The target is a DUF600 family protein from Brucella cytisi.

Target sequence: MSENMEMLERIARAITDDINVSRIDWTELSIVFSFEDDGFCSGHFGYAYDGDGRPTPFTLNSMDAEISASNYREWLRQDDDRGMIKMLFQFNRQSRKVQAAFEYDNSSRWQVTPANIDVITDELRPDLDAG

Starting binder: QEELLKKLLKAISPEVASLLAESVSLFAIEKKKDDDGDKYYIFYFYDKKRDEYFSYKAFEKDGKIFIEKRRLRQ

Backbone model:
């Protein structure tokens, strides 16, 4: 197993072990982490999707996933580059598939607003089925 | 942690519970940190009856819960 996959699995484990997440009926989830230039995770938000694709908003109780996400950001970063400012982390608990997307410039990427609430939960919905 | 989130929900719950009995839904939650590293939450609601979006910023300081309501632009 690659170092990259080990780091992604640490994030997934921190999320799935979180008490706030364990209380939700979900198959897939998305979390957007935000970072400052020094790698400090300044916040997050998430959606958990049930088998019918219905989203439930959530946040994490523990800091474990934010710490793991910051560690992953630092591992990816080159010496003098800024690093990502946001990460969309997606996970399917049945297939065990993980996907991460990175944003380096647009601080409003993936941000939920009144203007986009009708579509953003579909845009953030993972497509990580087994097959 | 989990206790802080529960305290914050209880603090806004009486006002929100009255609204939720009619037409208010929670559509997003953010957990954020300020420049000092102190945690706060933003709860985002839609009131279907009034066709309004609003949020609550909520945090705990010195054992007290502080809540700030803000009407969102559509």
């Amino acid at each position: 197993m690659s170092e990259n996959m080990e780091m992604l699995e640490r994030i997934a484990r921190a999320i799935t072990d979180d008490i706030n997440v364990s209380r939700i009926d979900w198959t897939e989830l998305s979390i957007v982490f935000s970072f400052e230039d020094d790698g400090f995770c300044s916040g997050h938000f998430g959606y958990a999707y049930d088998g019918d694709g219905r989203p439930t908003p959530f946040t994490l109780n523990s800091m474990d996933a934010e710490i793991s996400a910051s560690n992953y950001r630092e591992w990816l970063r080159q010496d003098d580059d800024r690093g990502m400012i946001k990460m969309l982390f997606q996970f399917n608990r049945q297939s065990r598939k993980v996907q991460a997307a990175f944003e380096y410039d647009n601080s409003s990427r993936w941000q939920v607003t009144p203007a986009n609430i009708d579509v953003i939960t579909d845009e953030l919905r993972p497509d990580l089925d087994a097959g | 942690q989990e206790e802080l989130l529960k305290k914050l929900l209880k603090a806004i719950s009486p006002e929100v519970a009255s609204l939720l009995a009619e037409s208010v839904s929670l559509f997003a939650i953010e957990k954020k940190k300020d420049d000092d590293g102190d945690k706060y939450y933003i709860f985002y609601f839609y009131d279907k009856k009034r066709d309004e979006y609003f949020s609550y910023k909520a945090f705990e300081k010195d054992g007290k819960i502080f809540i700030e309501k803000r009407r969102l632009r559509q």

Every structure and effect on binding described here is a computed estimate, not a measurement.

## Positions 1, 2 and 74

The first candidate binder has asparagine in place of Gln1, valine in place of Glu2 and proline in place of Gln74. Both glutamines only graze the target, while Glu2 forms a salt bridge with target Arg23 and a backbone hydrogen bond to Asn61. The prediction is essentially unchanged, so the starting design remains the current lead. Asn1 hydrogen-bonds to target Asn20 and Thr59, perhaps offsetting the contacts lost at position 2.

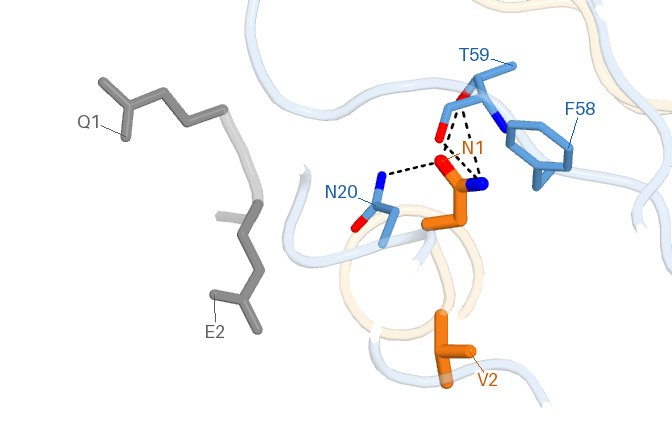
Asparagine in place of Gln1 and valine in place of Glu2 near target Asn20, Phe58 and Thr59, with the old binder overlaid on the new pose (old side chains gray, new orange, target blue). Dashes in these pictures mark polar contacts in a single prediction; the discussion ignores those that don't recur across predictions.

## Position 31

Tyrosine goes in place of Lys31, which pairs backbones with target His44, rests against His44 and Thr59, and hydrogen-bonds to the backbone of Leu60 and Asn61. The candidate comes out behind in the prediction. Tyr31 keeps the pairing and packing and reaches target Glu66, but loses the side-chain hydrogen bonds. A bulky ring may fit poorly here.

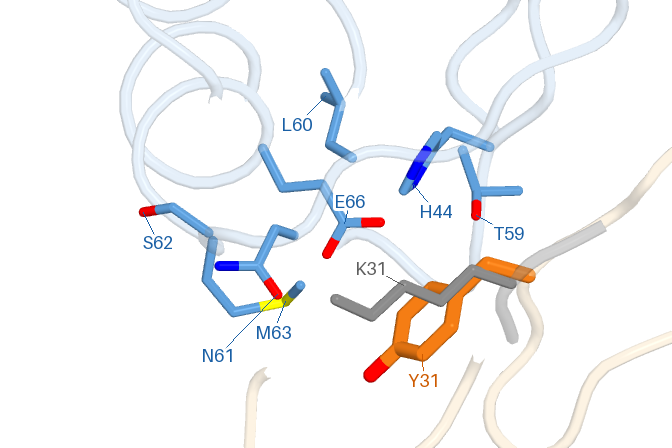
Tyrosine in place of Lys31, near target His44, Thr59, Leu60, Asn61 and Glu66.

## Position 35

Lysine stands in place of Asp35, a loop residue with no lasting target contact. The calculation is indifferent, probably because lysine finds no partner either.

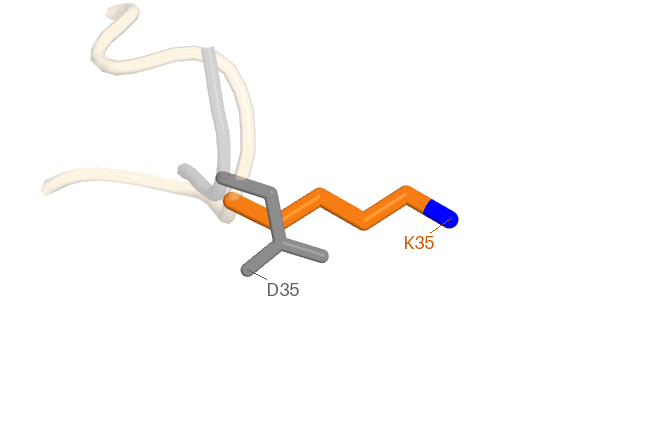
Lysine in place of Asp35, with no target residue close enough to show.

## Positions 26 and 37

This candidate has lysine in place of Leu26, which lies against target Pro57, and alanine in place of Gly37, which skims target Phe40. It underperforms severely in silico, and no reliable binding pose emerges. A charge at a nonpolar contact could be responsible, as could the loss of glycine's flexibility.

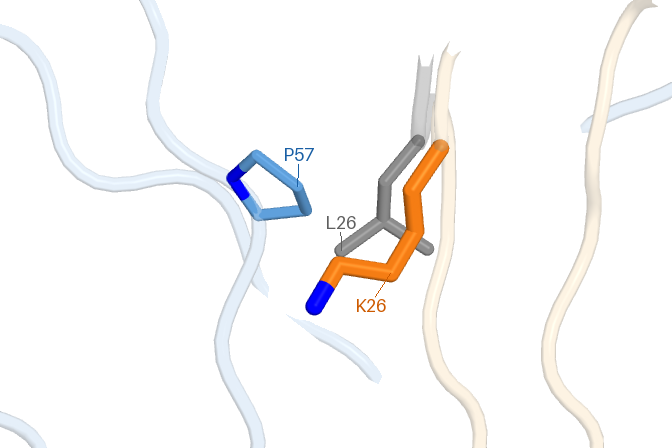
Lysine in place of Leu26, beside target Pro57.

## Positions 30 and 73

Aspartate in place of Glu30 accompanies methionine in place of Arg73. Glu30 leans on target Phe45 and hydrogen-bonds to Gln111, while Arg73 only brushes target Pro114. The pair is strongly disfavored by the calculation, which cannot place the binder with confidence. Aspartate may be too short for glutamate's contacts, though neither substitution is tested alone.

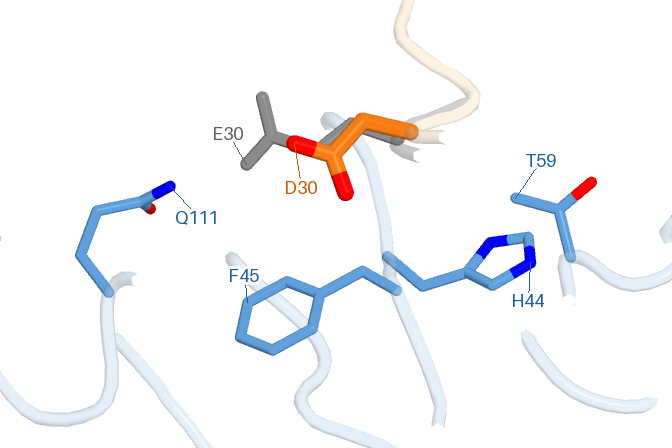
Aspartate in place of Glu30, overlaid on the earlier pose near target His44, Phe45, Thr59 and Gln111.

## Positions 28, 31 and 74

Here serine is in place of Ala28, glutamine in place of Lys31 and isoleucine in place of Gln74. Of the old residues, only Lys31 makes substantial contact, around target His44 and Thr59. Predicted binding holds level. Gln31 retains the backbone pairing, the packing and the hydrogen bond to target Leu60, suggesting that a positive charge is dispensable here.

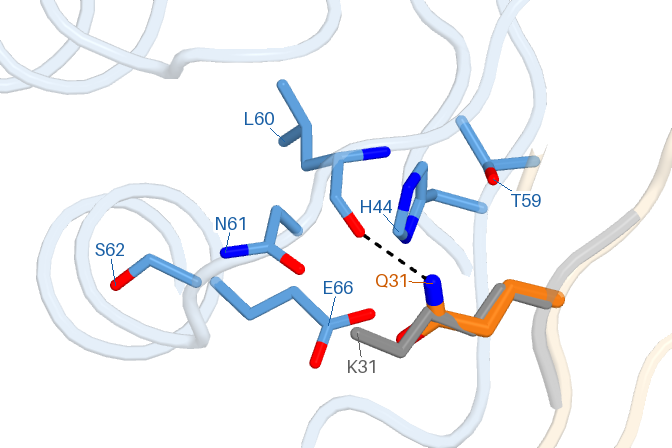
Glutamine in place of Lys31, near target His44, Thr59, Leu60 and Asn61.

## Positions 27 and 33

The substitutions are histidine in place of Phe27, which covers target Val112 and Ile117, and arginine in place of Lys33, which engages target Phe40, Cys41, Ser42 and Glu66. The candidate ties with the current lead in silico. His27 loses target Val112 but hydrogen-bonds to the Ile117 backbone, and Arg33 trades a hydrogen bond to target Cys41 for packing against Met63. Gains and losses may cancel.

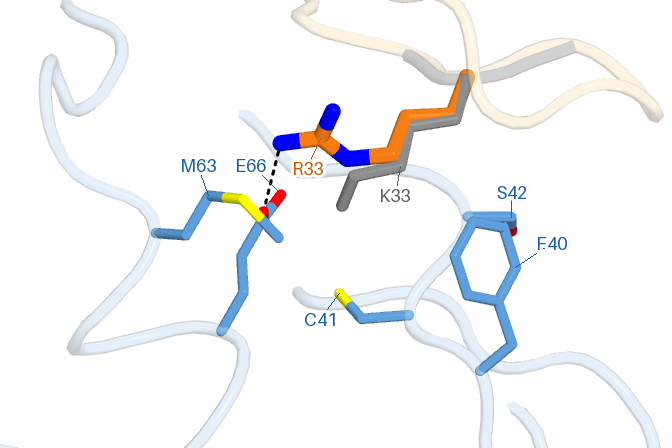
Arginine in place of Lys33, among target Phe40, Cys41, Ser42, Met63 and Glu66.

## Position 3

Threonine goes in place of Glu3, which has no stable target partner. The modelled interface improves, and this candidate becomes the current lead. Thr3 settles against target Asn61, so a short, uncharged side chain probably helps seat the binder's N-terminal loop.

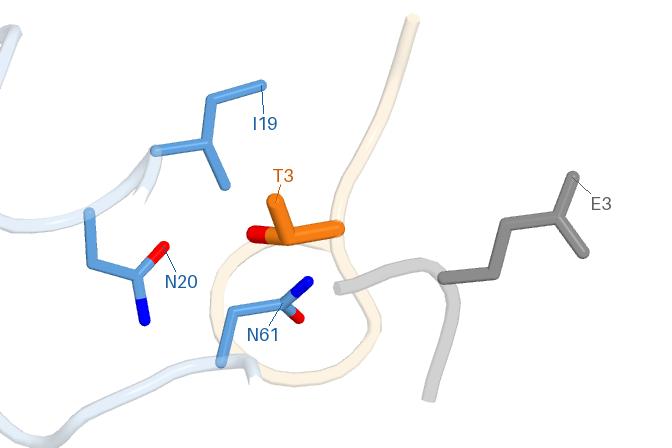
Threonine in place of Glu3, near target Ile19, Asn20 and Asn61.

## Positions 5 and 27

Phenylalanine in place of Leu5 comes with asparagine in place of Phe27. Leu5, in the binder's helix, lightly touches target Asn20 and Thr59, and Phe27 meets target Val112 and Ile117. The combination is expected to reduce affinity. Phe5 gains nothing, Asn27 loses target Val112, and binder Lys31 and Tyr53 release target Asn61 and Pro114, respectively. These scattered losses may add up, but cannot be assigned to either substitution.

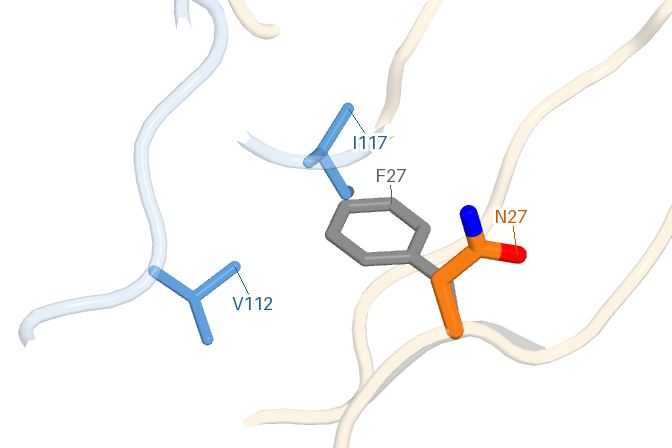
Asparagine in place of Phe27, beside target Val112 and Ile117.

## Positions 1 and 53

Tryptophan appears in place of both Gln1, which now grazes target Arg23, and Tyr53, which rests on target Pro114 and Ile117. The modelled interface deteriorates. Trp1 reaches target Thr59, but Trp53 loses target Ile117 and binder Ala28 loses its packing against target Val112. The larger ring at 53 may disturb this nonpolar patch, although Trp1 could also contribute.

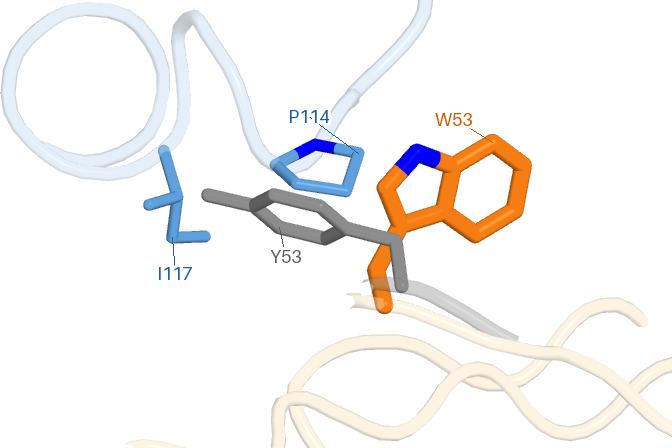
Tryptophan in place of Tyr53, beside target Pro114 and Ile117.

## Position 6

Glutamine is tried in place of Lys6, a helix residue without a persistent target contact in the current lead. Expected affinity stays about the same. Gln6 hydrogen-bonds to target Arg23, apparently to little benefit.

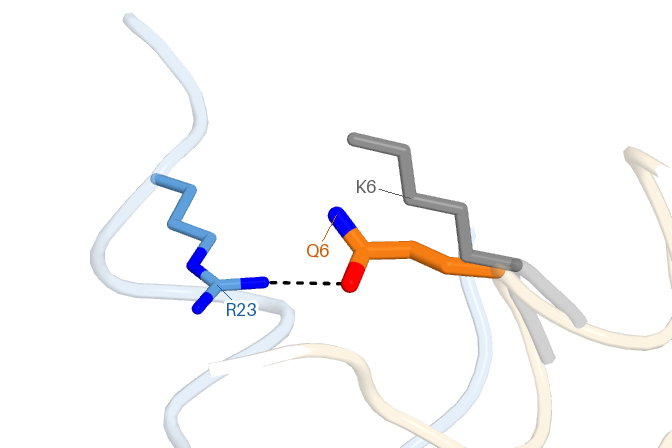
Glutamine in place of Lys6, beside target Arg23.

## Positions 27 and 73

This candidate carries alanine in place of Phe27, removing the ring from target Val112 and Ile117, and glutamate in place of Arg73, at the fringe of target Pro114. The calculation shows no clear preference. Ala27 keeps the backbone hydrogen bond to target Tyr47 and still touches Ile117, while binder Thr3 gains a hydrogen bond to target Asn20. The ring appears not to be essential.

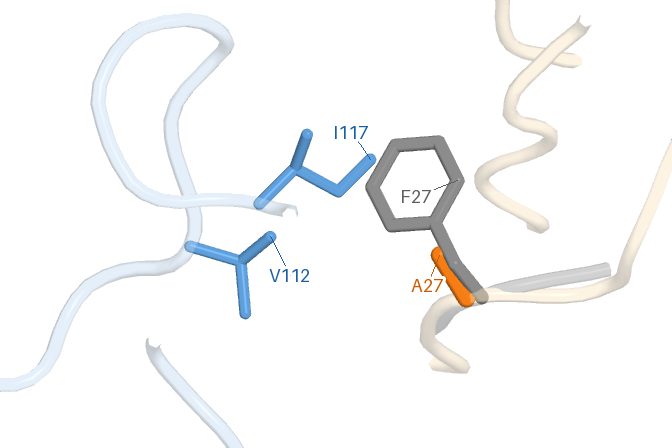
Alanine in place of Phe27, beside target Val112 and Ile117.

## Positions 30 and 53

Alanine in place of Glu30 is paired with threonine in place of Tyr53. Glu30 contacts target Phe45 and Gln111, and Tyr53 contacts target Pro114 and Ile117. In the prediction, the candidate falls behind. The binder adopts a different pose, with Ala30 against target Phe102 and Thr53 against target Asn4, suggesting that one or both original side chains help set its position.

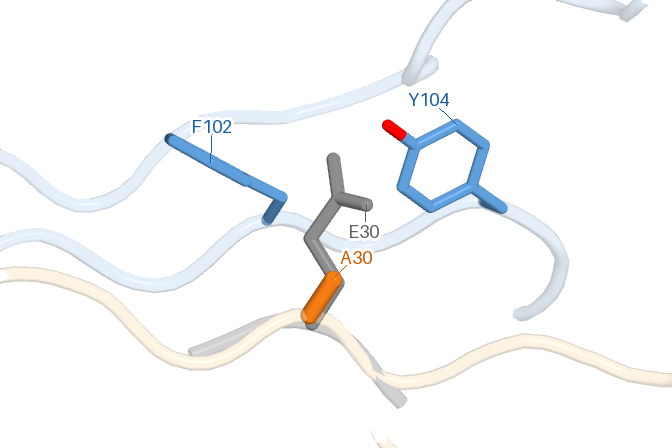
Alanine in place of Glu30, near target Phe102 and Tyr104, with the old binder overlaid on the new pose.

## Positions 27, 31 and 33

The binder's first strand receives tyrosine in place of Phe27, leucine in place of Lys31 and arginine in place of Lys33. The old residues span the target from Val112 and Ile117, past His44 and Thr59, to Phe40 and Glu66. The candidate outperforms the current lead in silico, and all three substitutions are kept.

Tyr27 preserves phenylalanine's contacts, Leu31 packs against target His44 and Thr59 without lysine's side-chain hydrogen bonds, and Arg33 keeps the salt bridge to target Glu66 while adding packing against Ser42 and Met63. Better packing is a plausible cause, but no single substitution can take the credit.

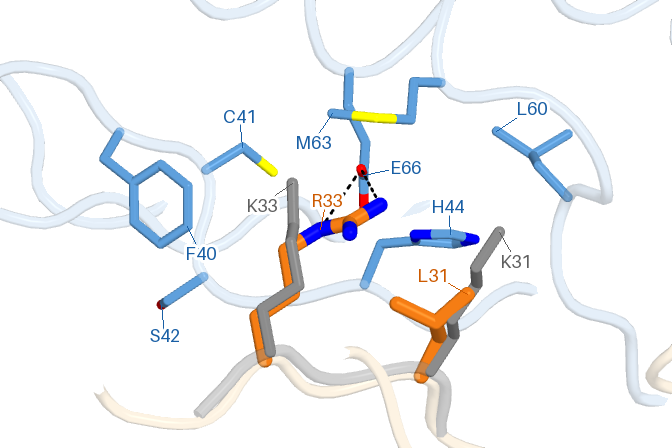
Leucine in place of Lys31 and arginine in place of Lys33, near target Phe40, Ser42, His44, Met63 and Glu66.

## Positions 27, 28 and 31

Arginine goes in place of Tyr27, and valine in place of both Ala28 and Leu31. Tyr27 and Ala28 share target Val112, while Leu31 lies on target His44 and Thr59. The set is expected to reduce affinity sharply. Arg27 gives up target Val112 and forms a salt bridge with Asp118, and binder Tyr53 loses target Pro114. Charge or crowding at the nonpolar patch may matter, but most contacts survive, leaving the size of the drop unexplained.

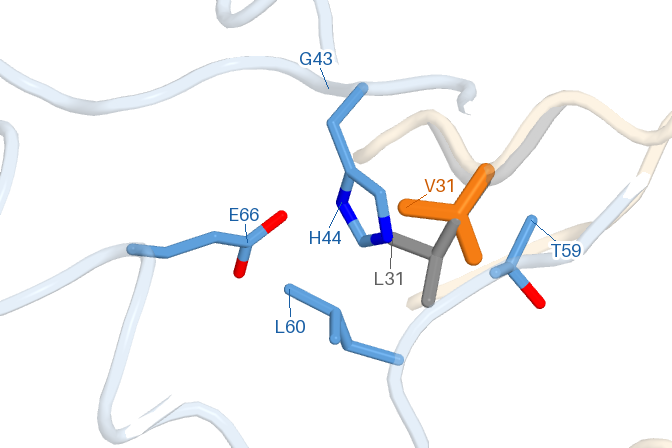
Valine in place of Leu31, near target His44, Thr59 and Leu60.

## Positions 5 and 35

Methionine in place of Leu5 joins lysine in place of Asp35. Leu5 scarcely reaches target Asn20 and Thr59, and Asp35 has no regular partner. The pair is favored by the calculation and becomes part of the current lead. Met5 nestles against target Phe58 and Thr59, probably helped by its long, flexible side chain. Lys35 now forms a salt bridge with target Asp38 and lies against Phe40, while binder Thr3 engages target Asn20.

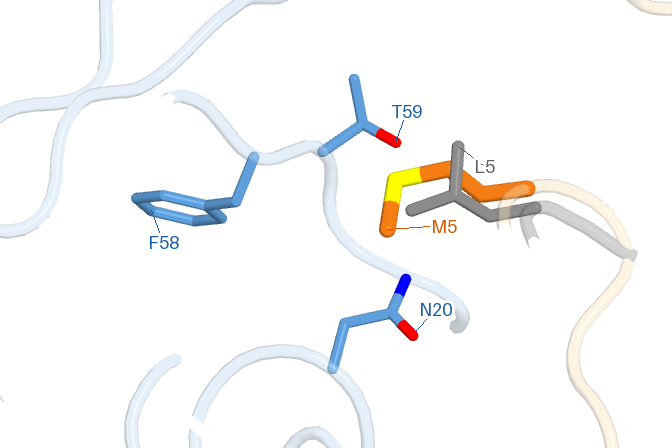
Methionine in place of Leu5, near target Asn20, Phe58 and Thr59.

## Position 35 again

Aspartate returns in place of Lys35, the partner of target Asp38 and Phe40. The prediction hardly moves, and the current lead keeps its lysine. Both contacts vanish at no clear cost, which points to Met5 as the likelier source of the preceding gain.

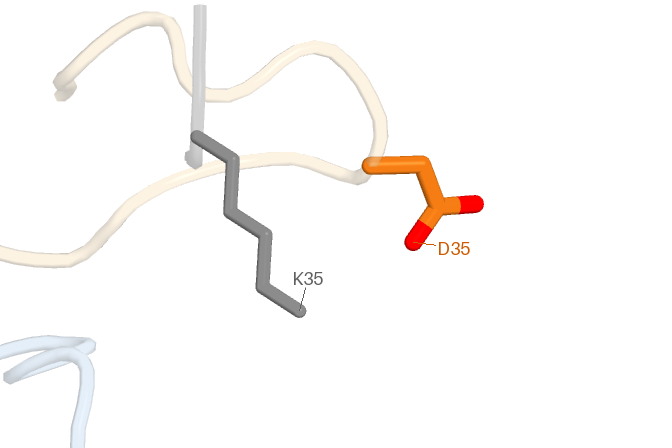
Aspartate in place of Lys35, with the old binder overlaid on the new pose and no target residue close enough to show.

## Position 73

Tyrosine stands in place of Arg73, a loop residue in glancing contact with target Pro114. The computed result is a draw. Tyr73 is just as peripheral, which probably explains why.

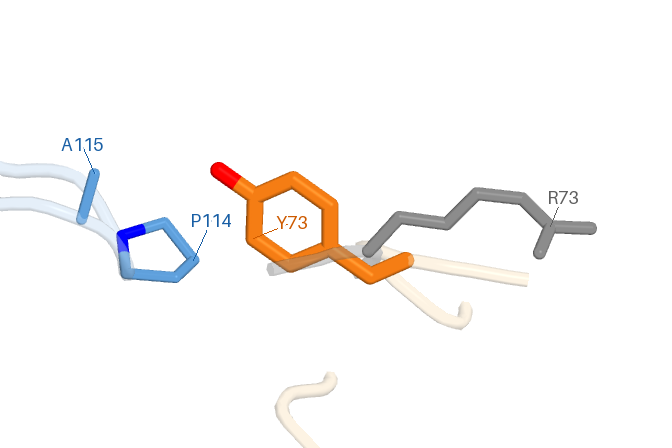
Tyrosine in place of Arg73, near target Pro114 and Ala115.

## What the predictions favor

The best design carries Thr3, Met5, Tyr27, Leu31, Arg33 and Lys35. It comes out far ahead of the start in the prediction, with a confidently modelled interface.

Final binder: QETLMKKLLKAISPEVASLLAESVSLYAIELKRDKDGDKYYIFYFYDKKRDEYFSYKAFEKDGKIFIEKRRLRQ

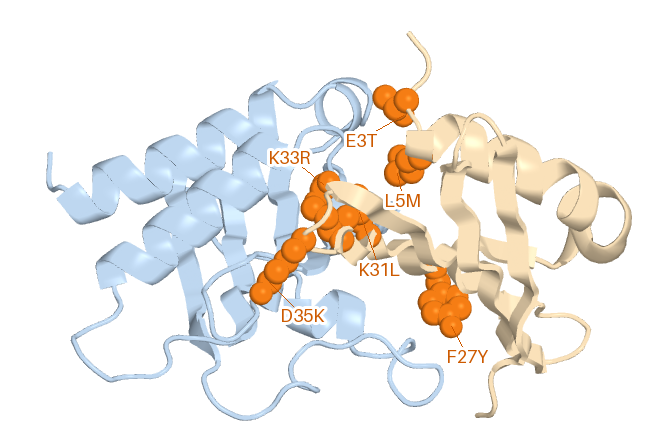
The final complex, with the target pale blue, the binder pale orange and side chains that differ from the start as orange spheres.

The predictions favor a binder strand whose backbone hydrogen-bonds to target Tyr47, His44 and Ser42 through positions 27, 31 and 33. Along it, nonpolar Leu26 and Ile29 cover target Pro57, and Glu30 reaches target Phe45. Tyrosine at 27, leucine at 31 and arginine at 33 are favored together, the last offering a long, positive side chain to target Phe40 and Glu66. Beyond the strand, binder Tyr53 and Leu72 cover target Pro114, while a small polar residue at 3 and a flexible nonpolar one at 5 extend the interface.

The calculations argue against tyrosine at 31 and, from combined substitutions only, against positive charge at 26 or 27, a shorter side chain at 30, and tryptophan or threonine at 53. An extra polar contact at 6 or 35 brings little predicted benefit by itself.